The target is a bacterial TonB C-terminal domain-containing protein: MKKLICLVLLLLNGCIARYKDISRLPEYSSLIGKHYVLTSDMYISGVNAPPGYGSEIDYYKISPIHPTWSGPELISRHILSTNNILTVKNIRKCTNCPFEDRIEAVVTTHPYIPAINDVPVRIRLKYLFSADFAKQTD

The starting binder is a nanobody, numbered sequentially along its chain: EVQLVESGGGLVQAGGSLRLSCVASGIDFDSLAIAWYRQPPGNERDWVATIFPGFTSYADSVKGRFTVSRDNAKNTLYLQMNSLEPEDTATYYCWDILSHIWGQGTLVTVSS

The predicted pose of the binder on its target:
């Protein structure tokens, strides 16, 4: 009885973001393989995926230094310095984000190499396209 | 909020040229990423071109005939359409690929 009540309460979902790979859509597909050079320092942060209370890094997130964010999901944080090259591997869109159409690039970085290479590195497309943070080089 | 307004559509003879405009507001124009679509009468919307910061990509059917350019002083994107064919007849839309906001469209009719 008590364990069933606890299981029902665990079904009270937090909004876990769900993503669709949109790399093959013609309006995005030419971004695949493009190189961007960082024009500002950014954070690269190791993140534990939702619900965010574990200790594993499930992905890295590239984000502006300002405004700074924090939370229990933040496992590590380093500076990704100017002149790092981001190479676009695929594009993904959040399908259940309630307040904005969140679109991300999954990237590789050079010369910075995250401690866990098989873990995805993600950046919001709006930062990749902003002259404050990055510039397309090819 | 993002707003996009297309203009410049009209009637043109085959082989002619037309320039469409897409005026953007509520967006940082230097980071603008806009797709042009067209919808032929009775058909689905087809992708035409996407302008990204730093480069532009074109559908095969329009390469060499259509060119996207920008005027930062006017917050305006242009679609220059040359060597128009009757199959280019459509309502042309601009669409912000980050916010997914559509313009209202502008009609282009190419007569034979």
């Amino acid at each position: 009885m008590k364990k069933l009540i606890c299981l029902v309460l665990l079904l009270l979902n937090g909004c876990i973001a769900r993503y669709k790979d949109i790399s093959r859509l013609p309006e995005y597909s030419s971004l695949i393989g493009k190189h961007y050079v960082l024009t500002s320092d950014m954070y690269i942060s190791g993140v534990n995926a939702p619900p965010g209370y574990g200790s594993e890094i499930d992905y890295y997130k590239i984000s502006p230094i300002h405004p700074t964010w924090s939370g229990p999901e933040l496992i590590s944080r380093h500076i990704l310095s100017t002149n790092n090259i981001l190479t676009v591997k695929n594009i993904r869109k959040c399908t259940n984000c309630p307040f904005e159409d969140r679109i991300e690039a999954v990237v590789t970085t050079h010369p910075y190499i995250p401690a866990i290479n098989d873990v995805p590195v993600r950046i919001r497309l709006k930062y990749l396209f902003s002259a404050d943070f990055a510039k397309q080089t090819d | 909020e993002v707003q996009l307004v297309e203009s410049g559509g009209g009637l043109v003879q085959a082989g002619g040229s037309l320039r469409l405009s897409c005026v953007a507001s509520g967006i940082d124009f230097d980071s603008l990423a806009i797709a042009w679509y067209r919808q032929p009468p009775g058909n689905e919307r087809d992708w035409v071109a996407t302008i990204f910061p730093g480069f532009t990509s074109y559908a095969d059917s329009v390469k060499g005939r259509f060119t996207v350019s920008r005027d930062n002083a006017k917050n305006t994107l242009y679609l220059q359409m040359n060597s128009l064919e009757p199959e280019d007849t459509a309502t042309y839309y601009c669409w912000d690929i980050l916010s997914h906001i559509w313009g209202q469209g502008t009609l282009v009719t190419v007569s034979s």

All structures and effects on binding here are a model's predictions, presumably sensible estimates but not measurements.

Step 1. In the binder's CDR3, Ile97 lies against target Tyr28, and Leu98 against target Leu125, Lys126 and Phe129. Binder His100 touches target Ile103 and hydrogen-bonds to Tyr28, Lys93 and Asp101. What does I97V+L98A+H100N do?

Result: The variant ranks lower, and the model cannot place it reliably. All three side chains shrink, probably costing contact area, but no single mutation can be blamed.

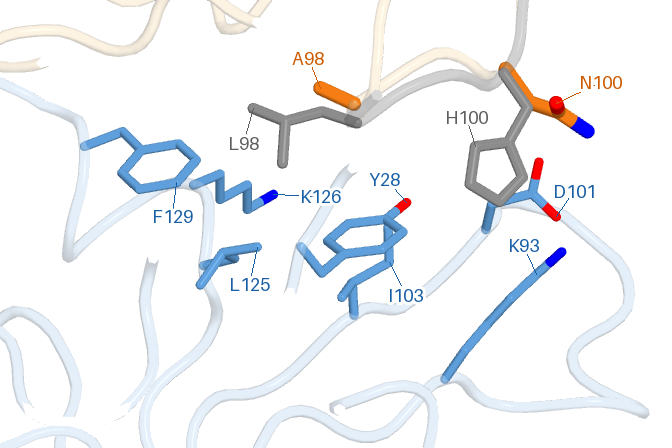
H100N and L98A overlaid on the template's pose near target Tyr28, Lys93, Asp101 and Phe129, with old side chains gray, new ones orange and target residues blue. The close-ups each come from a single predicted structure, whose polar contacts are dashed; the text follows the consensus of the predictions, so the two can differ.

Step 2. Binder Phe52, in CDR2, rests against Leu31 and Phe129, both in target helices. How does F52S fare?

Result: Predicted affinity falls, and the pose becomes uncertain. A small, polar serine probably leaves these two hydrophobic residues uncovered.

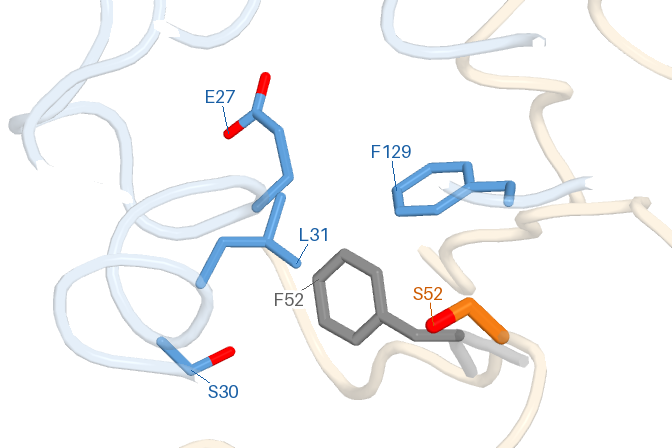
F52S overlaid on the template's pose, with target Leu31 and Phe129.

Step 3. Binder Ala33, in CDR1, also touches target Phe129. What happens with A33Y?

Result: The modelled interface deteriorates, with no dependable binding mode. A tyrosine ring may not fit where a methyl group already reaches the target.

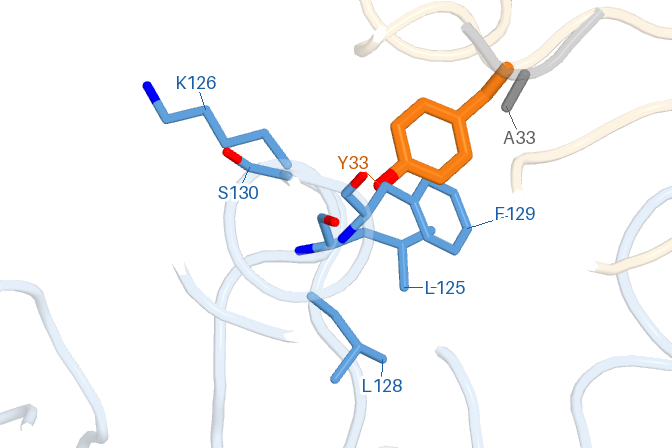
A33Y overlaid on the template's pose, with target Leu125, Lys126 and Phe129.

Step 4. Consider again binder Phe52, against target Leu31 and Phe129. What is the effect of F52L?

Result: It is predicted to diminish binding, and no clear pose emerges. Leucine is hydrophobic too, so the site seems to need the size or flat face of the ring as well.

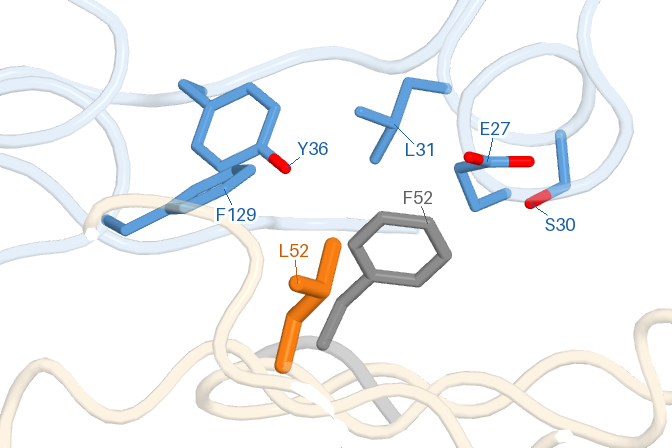
F52L, with target Glu27, Leu31 and Phe129.

Step 5. Binder Trp95, at the base of CDR3, presses against Glu27 in a target loop. Where does W95F lead?

Result: Predicted affinity rises sharply, and this variant becomes the template. Phe95 only grazes Glu27, and binder His100 loses its hydrogen bond to target Asp101. However, binder Ser31 now meets target Phe129, and binder Ile97 reaches Glu27. The smaller ring may let the surrounding loops settle closer to the target.

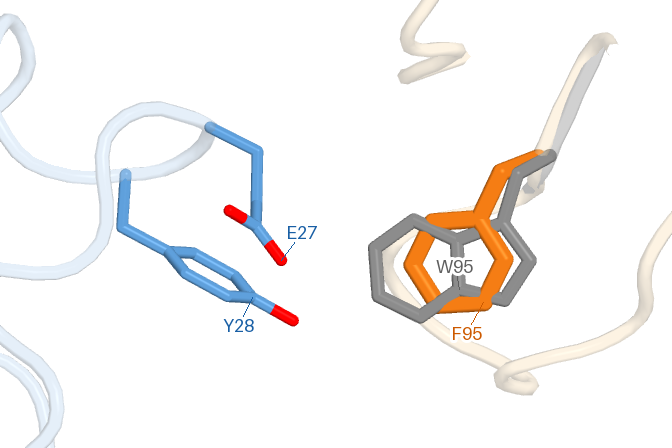
W95F, with target Glu27 and Tyr28.

Step 6. Binder Phe55, in CDR2, spans target Ser30, Leu31, Lys34 and Gln136. What follows from F55L?

Result: The variant ranks far lower and cannot be docked with confidence. A broad ring can cover both Leu31 and the hydrocarbon parts of the polar side chains nearby, which leucine probably cannot.

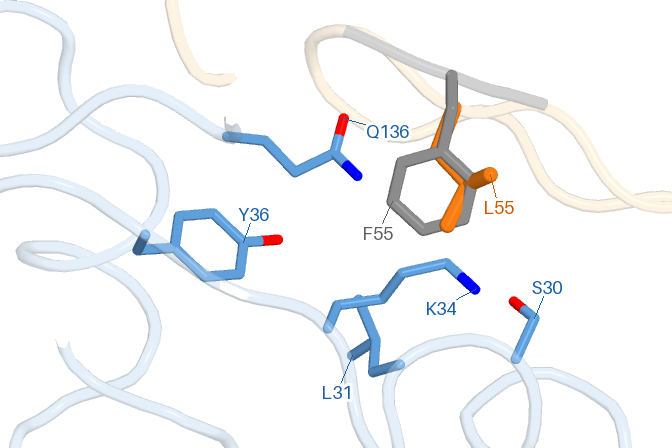
F55L, with target Ser30, Leu31, Lys34 and Gln136.

Step 7. Binder Ser57, in CDR2, just brushes target Ser30. How does the complex respond to S57D?

Result: The mutation is predicted to destabilize it greatly, leaving the pose unresolved. So faint a contact does not explain this, although a negative charge may be costly to accommodate at the interface's edge.

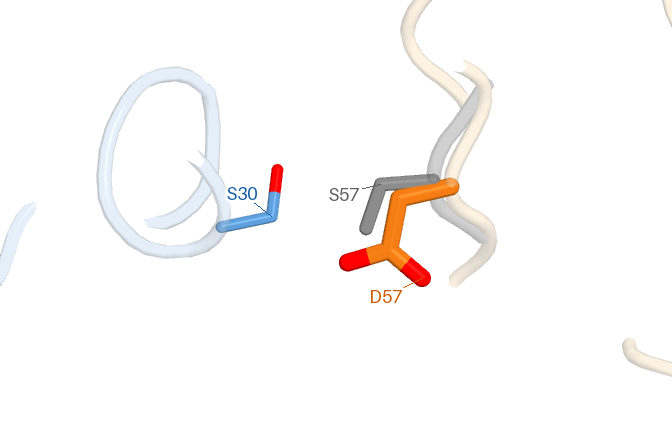
S57D overlaid on the template's pose, with target Ser30.

Step 8. Binder Leu98 sits against the target helix bearing Leu125, Lys126 and Phe129. What does L98N do?

Result: Predicted affinity falls steeply, and the binder has no reliable placement. Asparagine is close to leucine in size, but its polar amide is probably a poor partner for two hydrophobic side chains and a lysine's hydrocarbon stem.

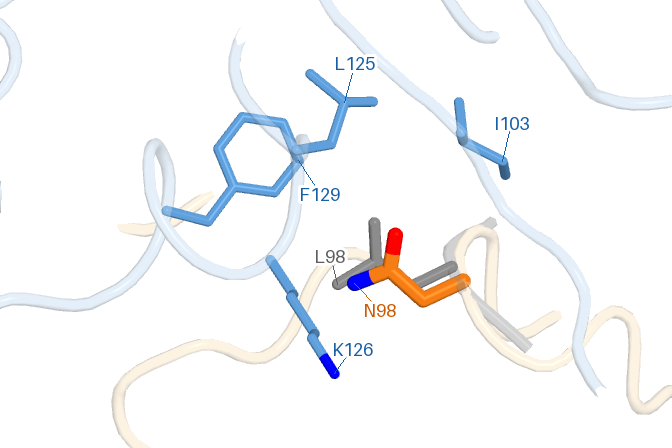
L98N overlaid on the template's pose, with target Leu125, Lys126 and Phe129.

Step 9. With binder Leu98 facing those same three target residues, how does L98F compare with the template?

Result: The modelled interface deteriorates badly, and the pose is again uncertain. Since both a polar residue and a larger hydrophobic one rank far below leucine, shape appears to matter alongside hydrophobicity.

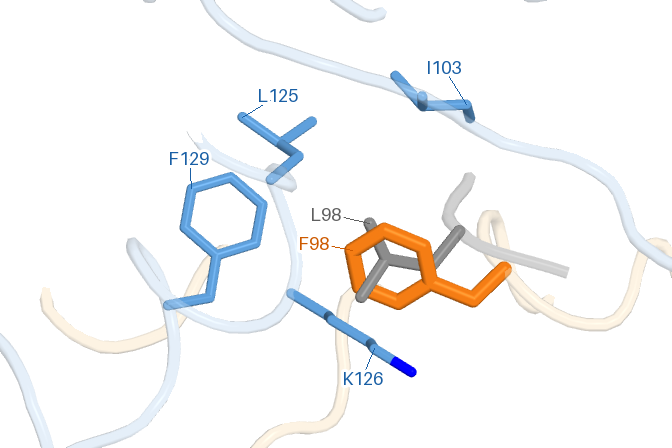
L98F, with target Leu125, Lys126 and Phe129.

Step 10. Binder Gly54, in CDR2, makes only glancing contact with Gln136 on a target strand. What comes of G54S?

Result: It is predicted to boost binding and joins W95F in the template. Ser54 now rests against Gln136. The small side chain plausibly fills a gap beside a polar partner, and may also steady the loop.

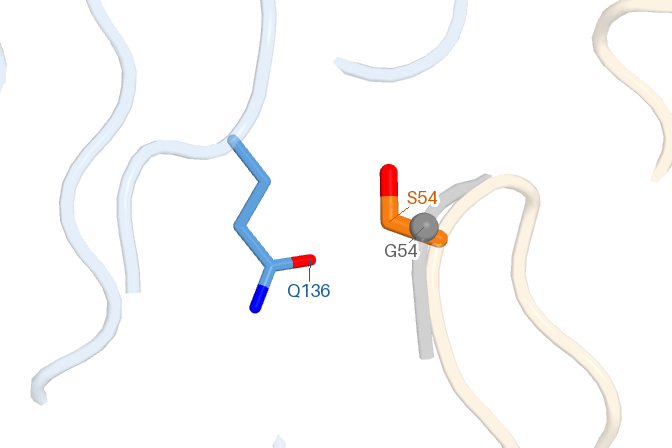
G54S, with target Gln136.

Step 11. Binder Ser31, in CDR1, touches target Phe129 and Ser130, while binder Ser54 meets Gln136 and Phe95 skims Glu27. What happens with S31A+S54A+F95W?

Result: The combination ranks lower. Both alanines keep the serines' contacts, and Trp95 presses on Glu27 again. Binder His100 gains a hydrogen bond to target Lys93, while binder Tyr37 loses its close packing with Glu27. Given step 5, tryptophan is the likeliest cause, though this step cannot separate the three.

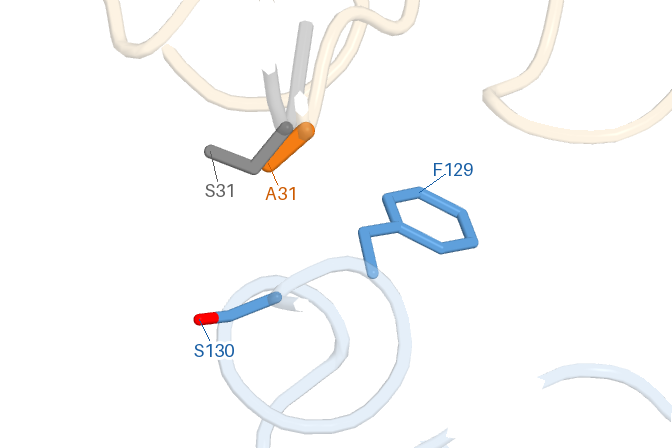
S31A, with target Phe129 and Ser130.

Step 12. Binder Phe52 still bridges target Leu31 and Phe129. What does F52R bring?

Result: The complex is predicted to be strongly destabilized, with no trustworthy pose. Arginine has bulk, but puts a charge against a hydrophobic patch. Its result, with those of serine and leucine, suggests a need for a broad nonpolar ring.

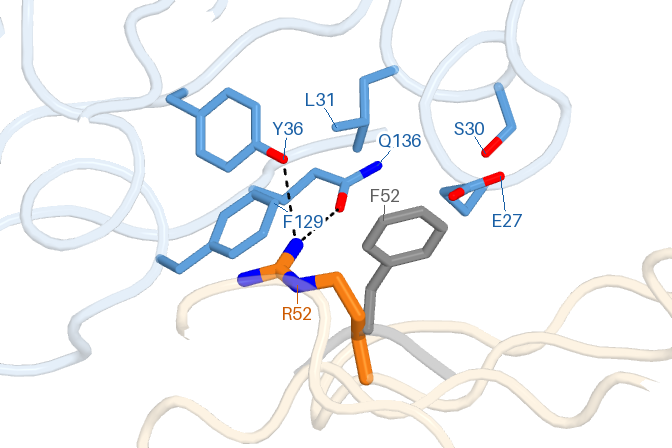
F52R, with target Glu27, Leu31 and Phe129.

Step 13. Binder Ser31 contacts target Phe129 and Ser130, and binder Phe52 contacts target Leu31 and Phe129. Binder Ile97 lies along target Glu27 and Tyr28, hydrogen-bonding to Tyr28 through the backbone. How does S31Y+F52L+I97N fare?

Result: It ranks far lower, and the model settles on no clear pose. F52L was unfavorable alone in step 4, so the drop says little about the other two mutations.

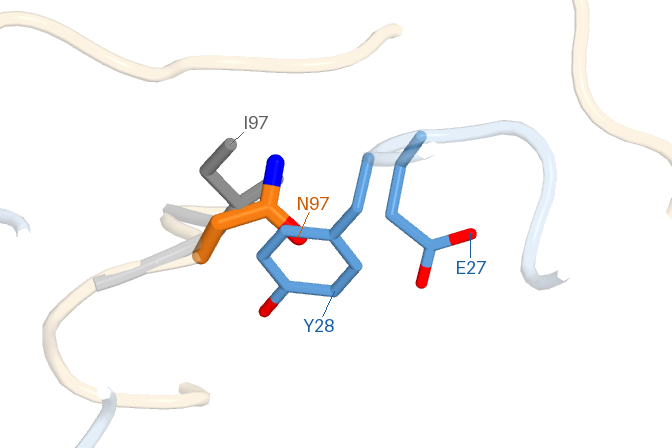
I97N overlaid on the template's pose, with target Glu27 and Tyr28.

Step 14. Binder Ser31 sits beside target Phe129 and Ser130. What does S31A do by itself?

Result: Predicted affinity is essentially unchanged, and the template keeps serine. Ala31 holds Phe129 but loses Ser130, and binder His100 slips away from target Ile103. The hydroxyl seems dispensable, which points to the other mutations for the decline in step 11.

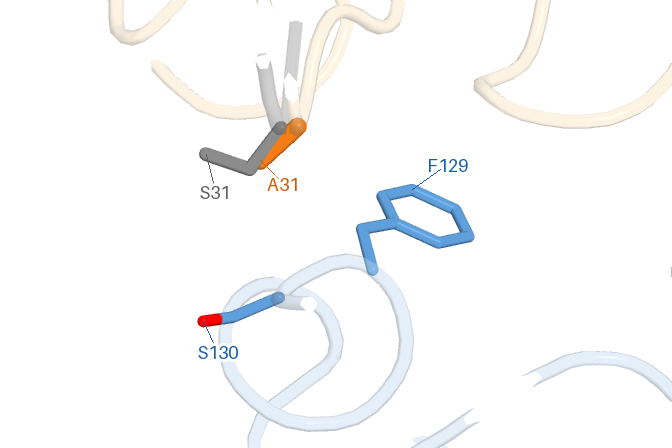
S31A, with target Phe129 and Ser130.

Step 15. Binder Ala33 touches target Phe129, and Ser99 in CDR3 grazes target Asp101. Binder His100 hydrogen-bonds to target Tyr28 and lies against Lys93, Asp101 and Ile103. What is the effect of A33G+S99D+H100Q?

Result: The modelled interface improves, and all three mutations enter the template. Gln100 keeps histidine's contacts and adds a hydrogen bond to Lys93, while Asp99 remains marginal to Asp101. Gly33 nearly loses touch with Phe129, which binder Ile97 now reaches. Glutamine's flexible amide may suit its polar neighbors, and glycine may free up room, but the credit cannot be divided.

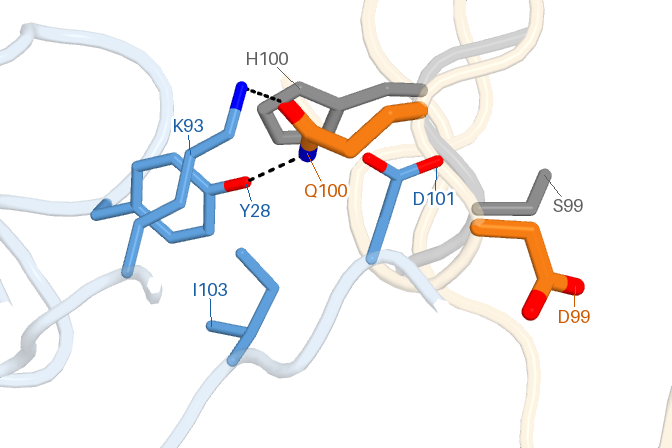
H100Q and S99D, with target Tyr28, Lys93, Asp101 and Ile103.

The best design carries A33G+G54S+W95F+S99D+H100Q and ranks far above the start, with a confidently modelled interface: EVQLVESGGGLVQAGGSLRLSCVASGIDFDSLGIAWYRQPPGNERDWVATIFPSFTSYADSVKGRFTVSRDNAKNTLYLQMNSLEPEDTATYYCFDILDQIWGQGTLVTVSS

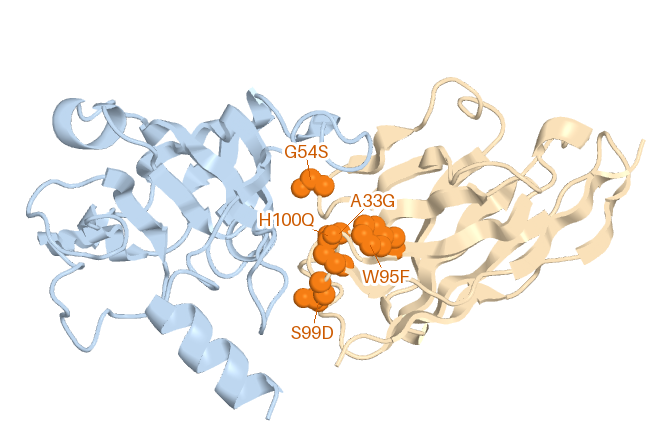
The whole final complex, with the target pale blue, the binder pale orange and the side chains that differ from the start as orange spheres.

What does this target want from a binder? The predictions favor closely fitted hydrophobic cover for the surface around its Leu31 and Phe129. That means phenylalanine at binder positions 52 and 55, and leucine at 98 against the helix bearing Leu125 and Lys126. Binder Pro53 and Ile97 also surround Phe129, and small residues suit binder positions 31 and 33 nearby.

The target's loop from Pro26 to Tyr28 is held by binder Trp47 and by hydrogen bonds from binder Tyr37, Thr50 and the Ile97 backbone, though none of these was tested alone. Beside that loop, phenylalanine is much preferred to tryptophan at binder position 95. Among the polar contacts, the predictions favor binder Ser54 against target Gln136. They also favor binder Gln100 bonding to target Tyr28 and Lys93, but only as tested together with Gly33 and Asp99.

The changes they disfavor in the binder are tyrosine at 33, loss of the ring at 52 or 55, aspartate at 57, and a polar or bulkier residue at 98.